Scientist: The target is the large ribosomal subunit protein eL33 from Methanopyrus kandleri: MSEVKRGVIVNYRMGRHTQDPRQCIIEFEGVESRSEAAQLIGKEVIWKHPETGKVIRGKVVDTHGNNGAVRVRFERGLPGQALGTEVTLK

The starting binder is a nanobody, numbered sequentially rather than by an antibody scheme: QLQLVESGGGLVQAGGSLRLSCTASGSAFLMGWFRQGPGKEREFVAVIIIKKGSTYYVDSVKGRFTISRDNAKNTLYLQMNSLKSEDTAVYYCAAKRLVSGGFTSYWGKGTRVTVSS

Where does it sit?

Colleague: On strands carrying the target's Arg6, Val8, Val10 and Glu27, and loops carrying Glu32, Asn67 and Leu83. The structures and the effect of every change are computed predictions, not measurements.

Scientist: The first round is S54N. Binder Ser54 only grazes target Glu27 and Asn67. Would the variant bind better or worse?

Colleague: Better, by prediction, so it becomes the working design. Asn54 hydrogen-bonds to both residues, probably because its longer amide side chain reaches them more easily.

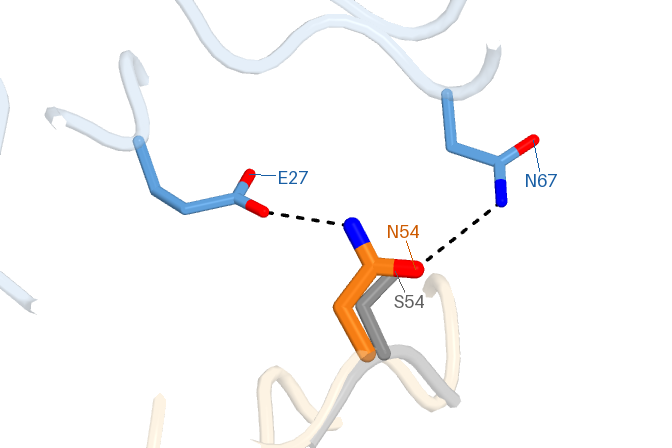
S54N, with the old side chain in gray, the new one in orange, and target Glu27 and Asn67 in blue. Only one of the repeated predictions is pictured each time, with dashes for its possible hydrogen bonds; a bond that most other predictions lack is treated as absent in the text.

Scientist: Binder Gly101 hydrogen-bonds through its backbone to target Arg6. Is G101Y predicted to strengthen or weaken binding?

Colleague: Neither, so glycine stays. Tyr101 makes the same bond, which needs no side chain. New contacts from binder Glu41 and Arg42 to target Gln81 bring no evident benefit.

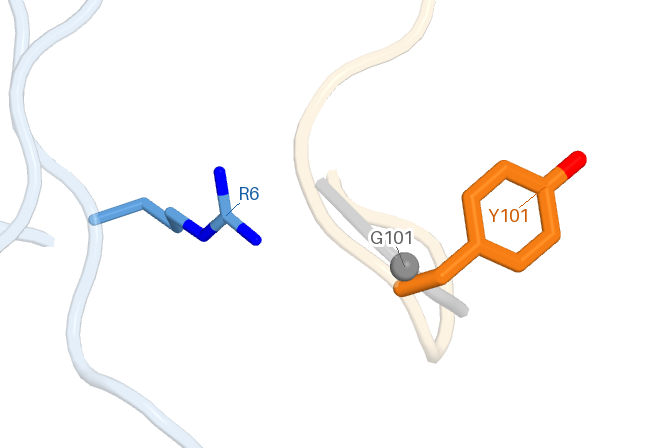
G101Y beside target Arg6.

Scientist: Binder Tyr56 lies against target Val10, Ile25 and Glu27, and hydrogen-bonds to that glutamate. Does Y56V make a weaker binder?

Colleague: Yes, far weaker in the prediction, and it is dropped. The variant cannot be placed with confidence. Valine probably lacks the reach to cover this nonpolar patch, and it has no hydroxyl for Glu27.

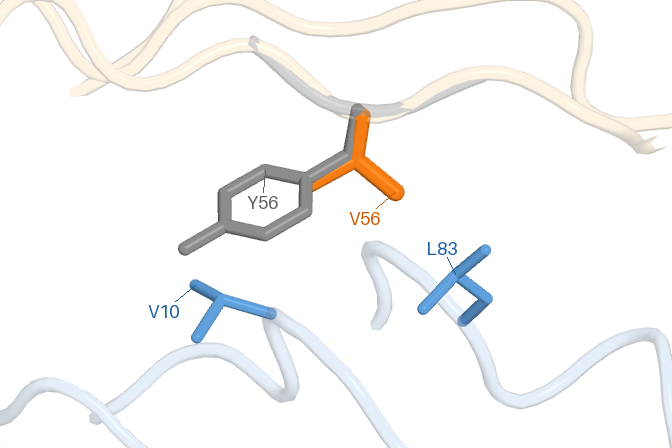
Y56V with target Val10 and Leu83, the previous binder overlaid on the new pose.

Scientist: Binder Ile49 rests on target Glu27. Does I49W retain, exceed or fall short of the working design's binding?

Colleague: It is predicted to fall far short, so isoleucine stays. No reliable pose emerges, perhaps because the bulky indole cannot fit the space isoleucine fills.

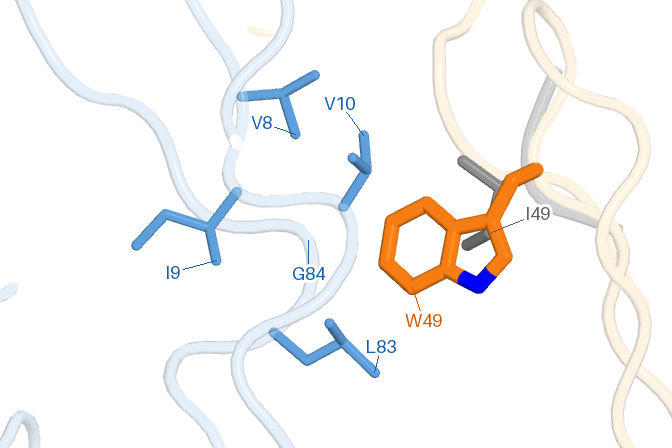
I49W with target Val8, Val10 and Leu83, the previous binder overlaid on the new pose.

Scientist: Binder Lys52 forms a salt bridge with target Glu27, hydrogen-bonds to the backbones of Val31 and Asn67, and touches Glu32 and Asn67. I only have budget for improvements. Does K52S qualify?

Colleague: It doesn't; predicted binding goes down. Ser52 hardly reaches Glu27 and Asn67, and seems too small to replace the lost contacts. Binder Phe44 also loses target Gly84, though Gly101 gains a backbone bond to target Glu3.

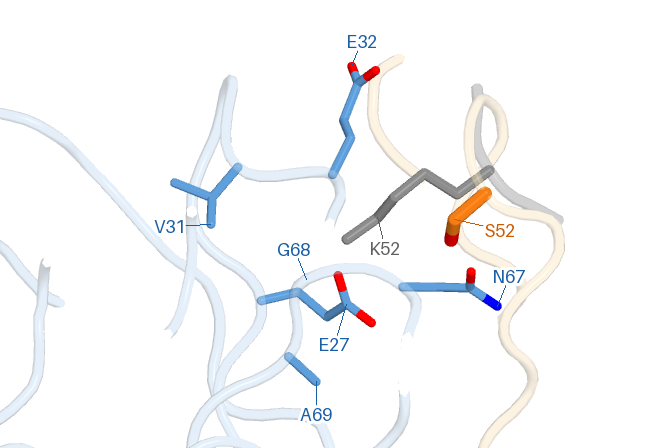
K52S among target Glu27, Val31, Glu32 and Asn67.

Scientist: Binder Gly102 brushes target Arg6 and Glu86. Would G102S bind better or worse?

Colleague: About the same, as modelled, and it is not kept. Ser102 merely skims Arg6, so its hydroxyl apparently finds no partner on the target.

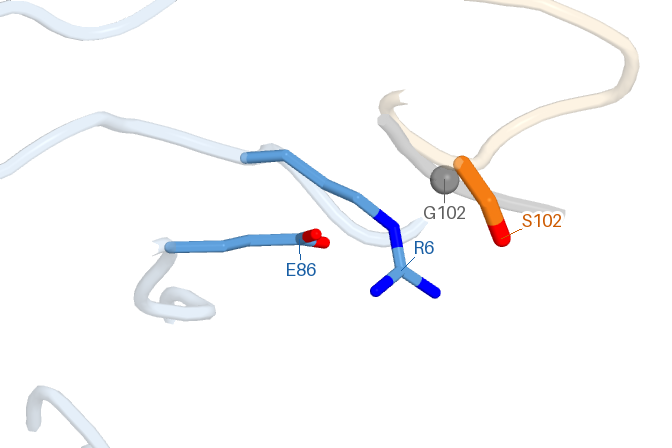
G102S near target Arg6 and Glu86.

Scientist: Binder Lys96 lies on target Val8 and hydrogen-bonds to the backbone of Gly84. Is K96N predicted to strengthen or weaken binding?

Colleague: To weaken it greatly, so lysine stays. Asn96 loses the bond and scarcely meets Val8, plausibly because it is shorter. Among other shifts, binder Phe29, Phe44 and Val47 lose target Glu27, Gly84 and Val10, respectively.

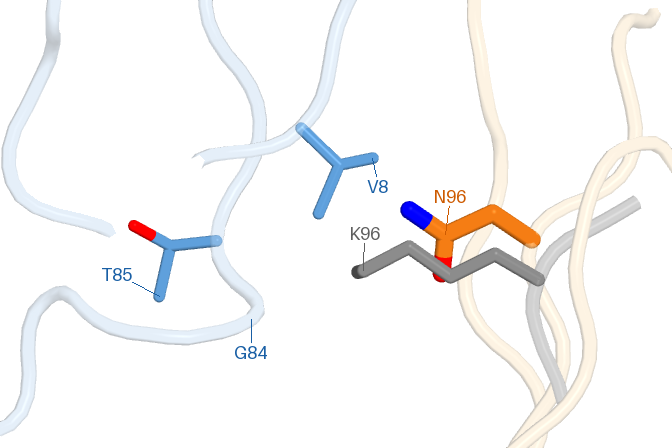
K96N beside target Val8, Gly84 and Thr85.

Scientist: K96Y replaces the same lysine with an aromatic residue. Does that make a weaker binder?

Colleague: Yes, predicted binding is much weaker, and it is dropped. Tyr96 keeps both the Val8 contact and the Gly84 bond, so those don't explain it. The ring may shift the binder, since its Lys51 loses target Glu32 and its Phe44 loses target Gly84.

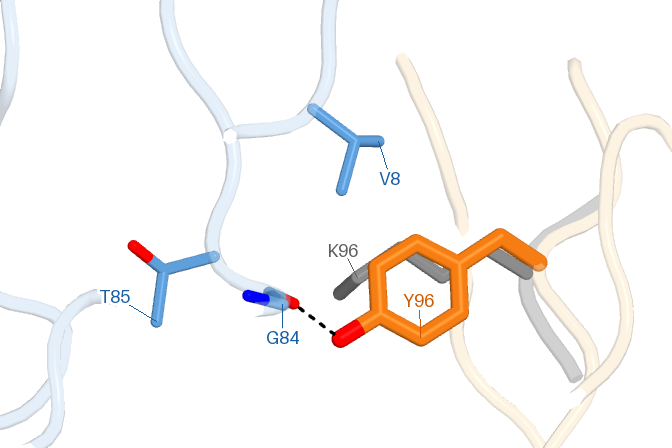
K96Y beside target Val8, Gly84 and Thr85.

Scientist: Binder Lys51 leans on target Glu32 and forms a salt bridge with it. Does K51S retain, exceed or fall short of the working design's binding?

Colleague: It falls short in the prediction, so lysine stays. Ser51 makes only glancing contact with Glu32, which suggests that length, positive charge or both suit this acidic loop residue.

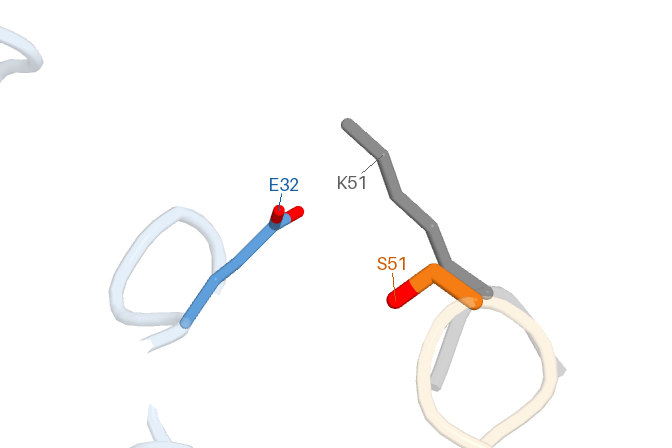
K51S beside target Glu32.

Scientist: K96R keeps the charge of the binder lysine that meets target Val8 and Gly84. Does it earn a place in my budget?

Colleague: No, predicted binding drops sharply. Arg96 keeps both contacts and adds target Thr85, so the cause is unclear. Binder Phe44 again loses Gly84, while target Arg13 gains a salt bridge with binder Asp59 but sits near the like charge of binder Lys62. The broader guanidinium group may disturb the overall fit.

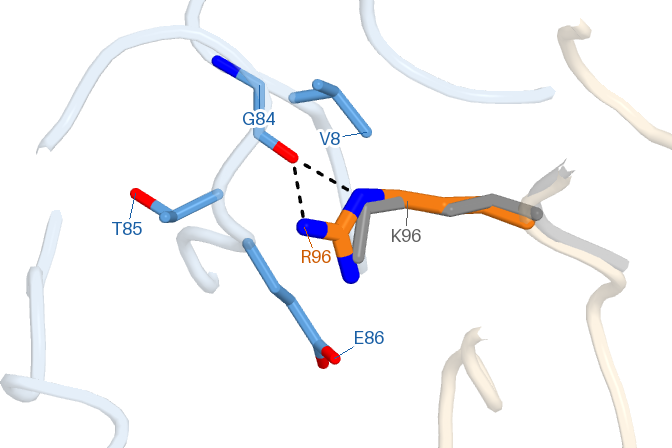
K96R with target Val8, Gly84, Thr85 and Glu86.

Scientist: Back to binder Gly101 and its backbone bond to target Arg6. Would G101Q bind better or worse?

Colleague: Neither; expected binding is about level, and glycine stays. Glutamine keeps the bond, as tyrosine does, suggesting that the backbone does the work here.

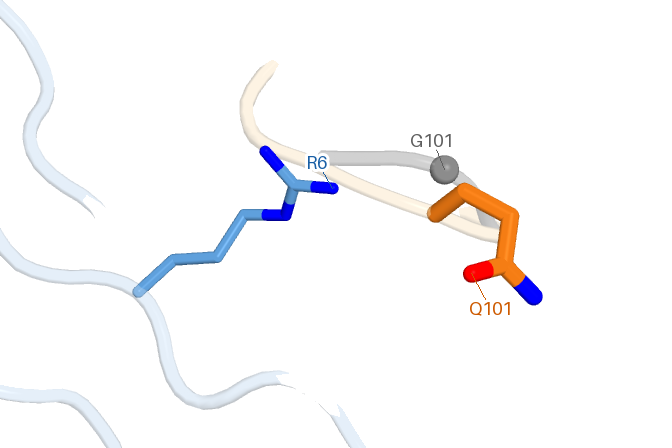
G101Q beside target Arg6.

Scientist: The next round is F29R+G101E+F103K. Binder Phe29 covers target Val8, Glu27, Phe28 and Glu29, Gly101 bonds to target Arg6, and Phe103 covers target Arg6, Gly7, Val8 and Glu86. Is binding predicted to strengthen or weaken?

Colleague: To weaken greatly, and none is kept. Arg29 bonds to the backbone of Glu27 and touches Glu29, while Glu101 and Lys103 make no lasting contact. Losing both rings around Val8 is a likely cause, but no single change can be blamed.

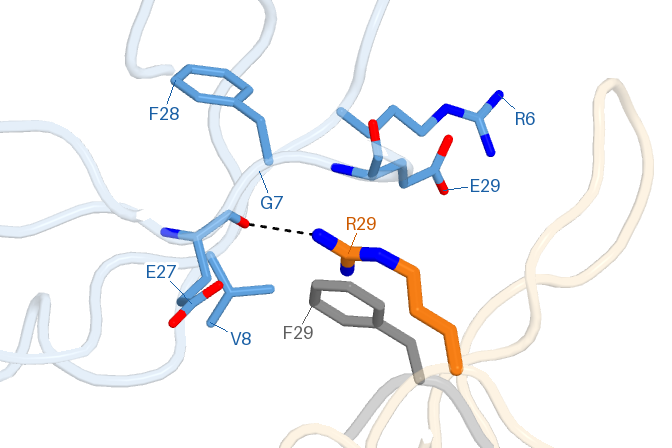
F29R with target Arg6, Val8, Glu27, Phe28 and Glu29.

Scientist: Binder Lys52 still bridges to target Glu27 and contacts Val31, Glu32 and Asn67. Does K52T make a weaker binder?

Colleague: No, a slightly stronger one by prediction, and it becomes the working design. Thr52 rests against Glu32, and binder Asn54 gains a bond to the backbone of Asn67. The salt bridge thus seems dispensable, and threonine's extra methyl group may supply packing that serine cannot.

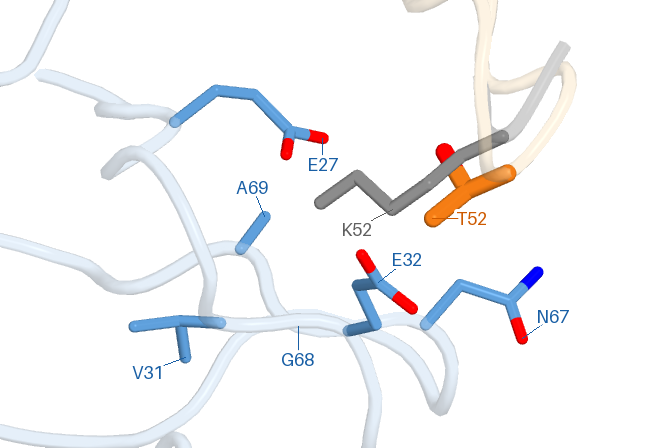
K52T among target Glu27, Val31, Glu32 and Asn67.

Scientist: Binder Asn54 now bonds to target Glu27 and Asn67, including the latter's backbone. Does the reversal N54S retain, exceed or fall short of that design's binding?

Colleague: Computed binding falls short, so asparagine stays. Ser54 bonds to Asn67 but loses its backbone and Glu27, and gains elsewhere at target Gln81 and Val10 don't compensate. That again points to the amide's reach.

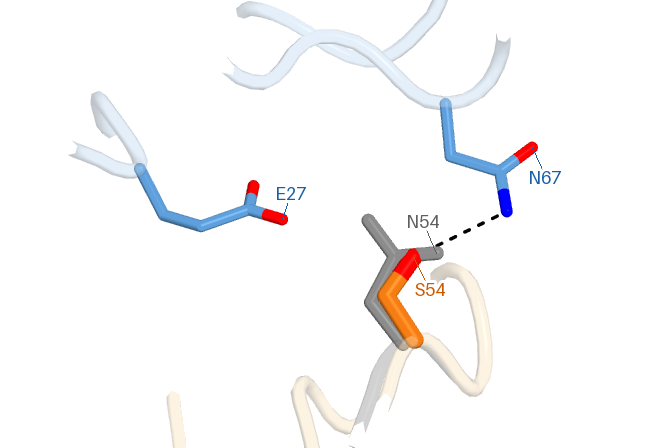
N54S beside target Glu27 and Asn67.

Scientist: Binder Ile50 has no consistent contact with the target. Does I50V qualify for my budget?

Colleague: It doesn't; predicted binding is flat, despite added contacts elsewhere. Val50 also stays clear of the target, so trimming it probably matters little.

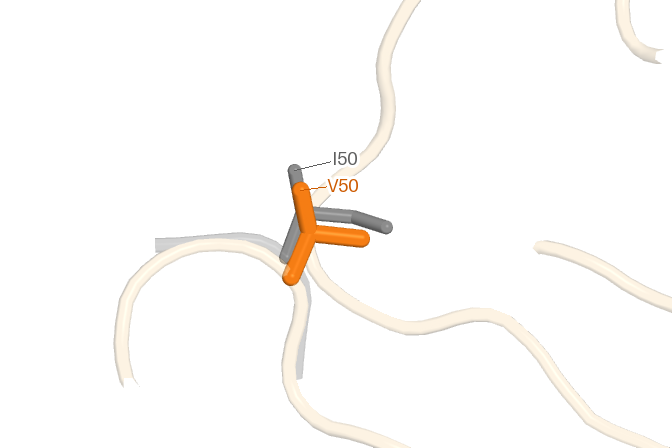
I50V, with no target residue close enough to draw.

Scientist: Consider I50V+K96L+G102S. In the working design, Ile50 is off the interface, Lys96 lies on target Val8, and Gly102 brushes target Arg6 and Glu86. Better or worse?

Colleague: About the same in the prediction, so the set is not kept. Val50 stays clear, Leu96 grazes Val8, Ser102 grazes Arg6, and binder Phe44 gains target Val10. Position 96 apparently needs no charge in this setting. Leucine may mimic lysine's nonpolar stem, but it is not tested alone.

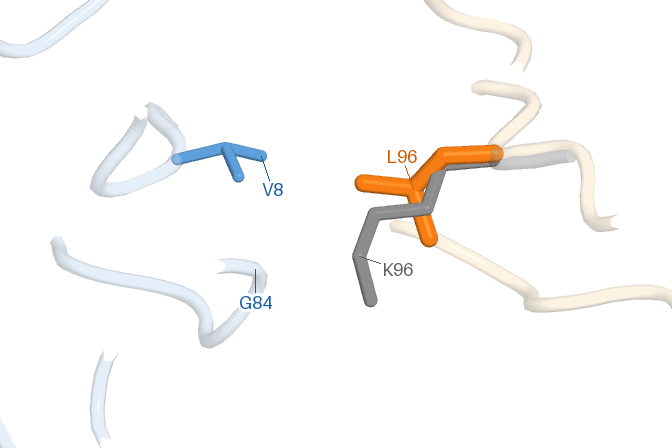
K96L beside target Val8 and Gly84.

Scientist: What about S100G+G102S+S105T? Binder Ser100 and Ser105 make no lasting target contact, and Gly102 brushes target Arg6 and Glu86. Is binding predicted to strengthen or weaken?

Colleague: To strengthen slightly, and all three are kept. Their own contacts hardly change and don't explain it. Binder Phe44 gains target Val10 and Thr52 gains target Asn67, so the effect may be indirect, and no single change gets the credit.

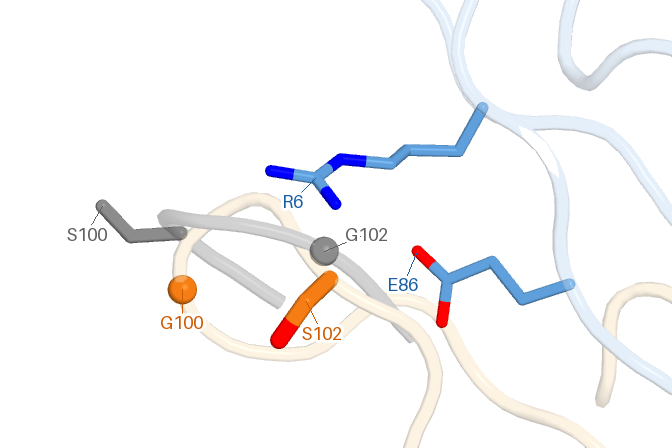
G102S and S100G near target Arg6 and Glu86.

Scientist: Which design is best overall?

Colleague: That one, carrying S54N+K52T+S100G+G102S+S105T. It has a confidently modelled interface and is predicted to bind far better than the start: QLQLVESGGGLVQAGGSLRLSCTASGSAFLMGWFRQGPGKEREFVAVIIIKTGNTYYVDSVKGRFTISRDNAKNTLYLQMNSLKSEDTAVYYCAAKRLVGGSFTTYWGKGTRVTVSS

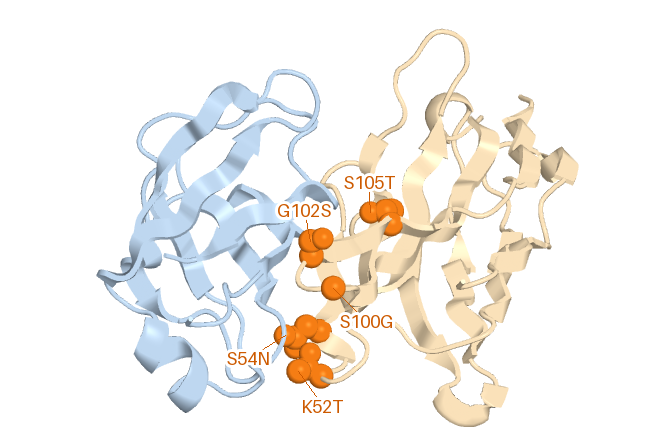
The whole final complex, with the target pale blue, the binder pale orange and side chains that differ from the start as orange spheres.

Scientist: So what does this target want from a binder?

Colleague: The predictions favor aromatic cover for its strands, with binder Tyr56 over target Val10 and Ile25 and, on joint evidence only, Phe29 and Phe103 around target Val8. Near target Glu27, Glu32 and Asn67, they favor the binder's Ile49, a long positive Lys51, a compact Thr52 by a small margin, and the hydrogen-bonding amide of Asn54. Binder position 101 bonds through its backbone and tolerates tyrosine or glutamine.

At binder position 96 they favor lysine over asparagine, tyrosine or arginine, with leucine tolerated in one combination. They also argue against valine at 56, tryptophan at 49, serine at 51, 52 or 54, and charged residues at 29, 101 and 103 together.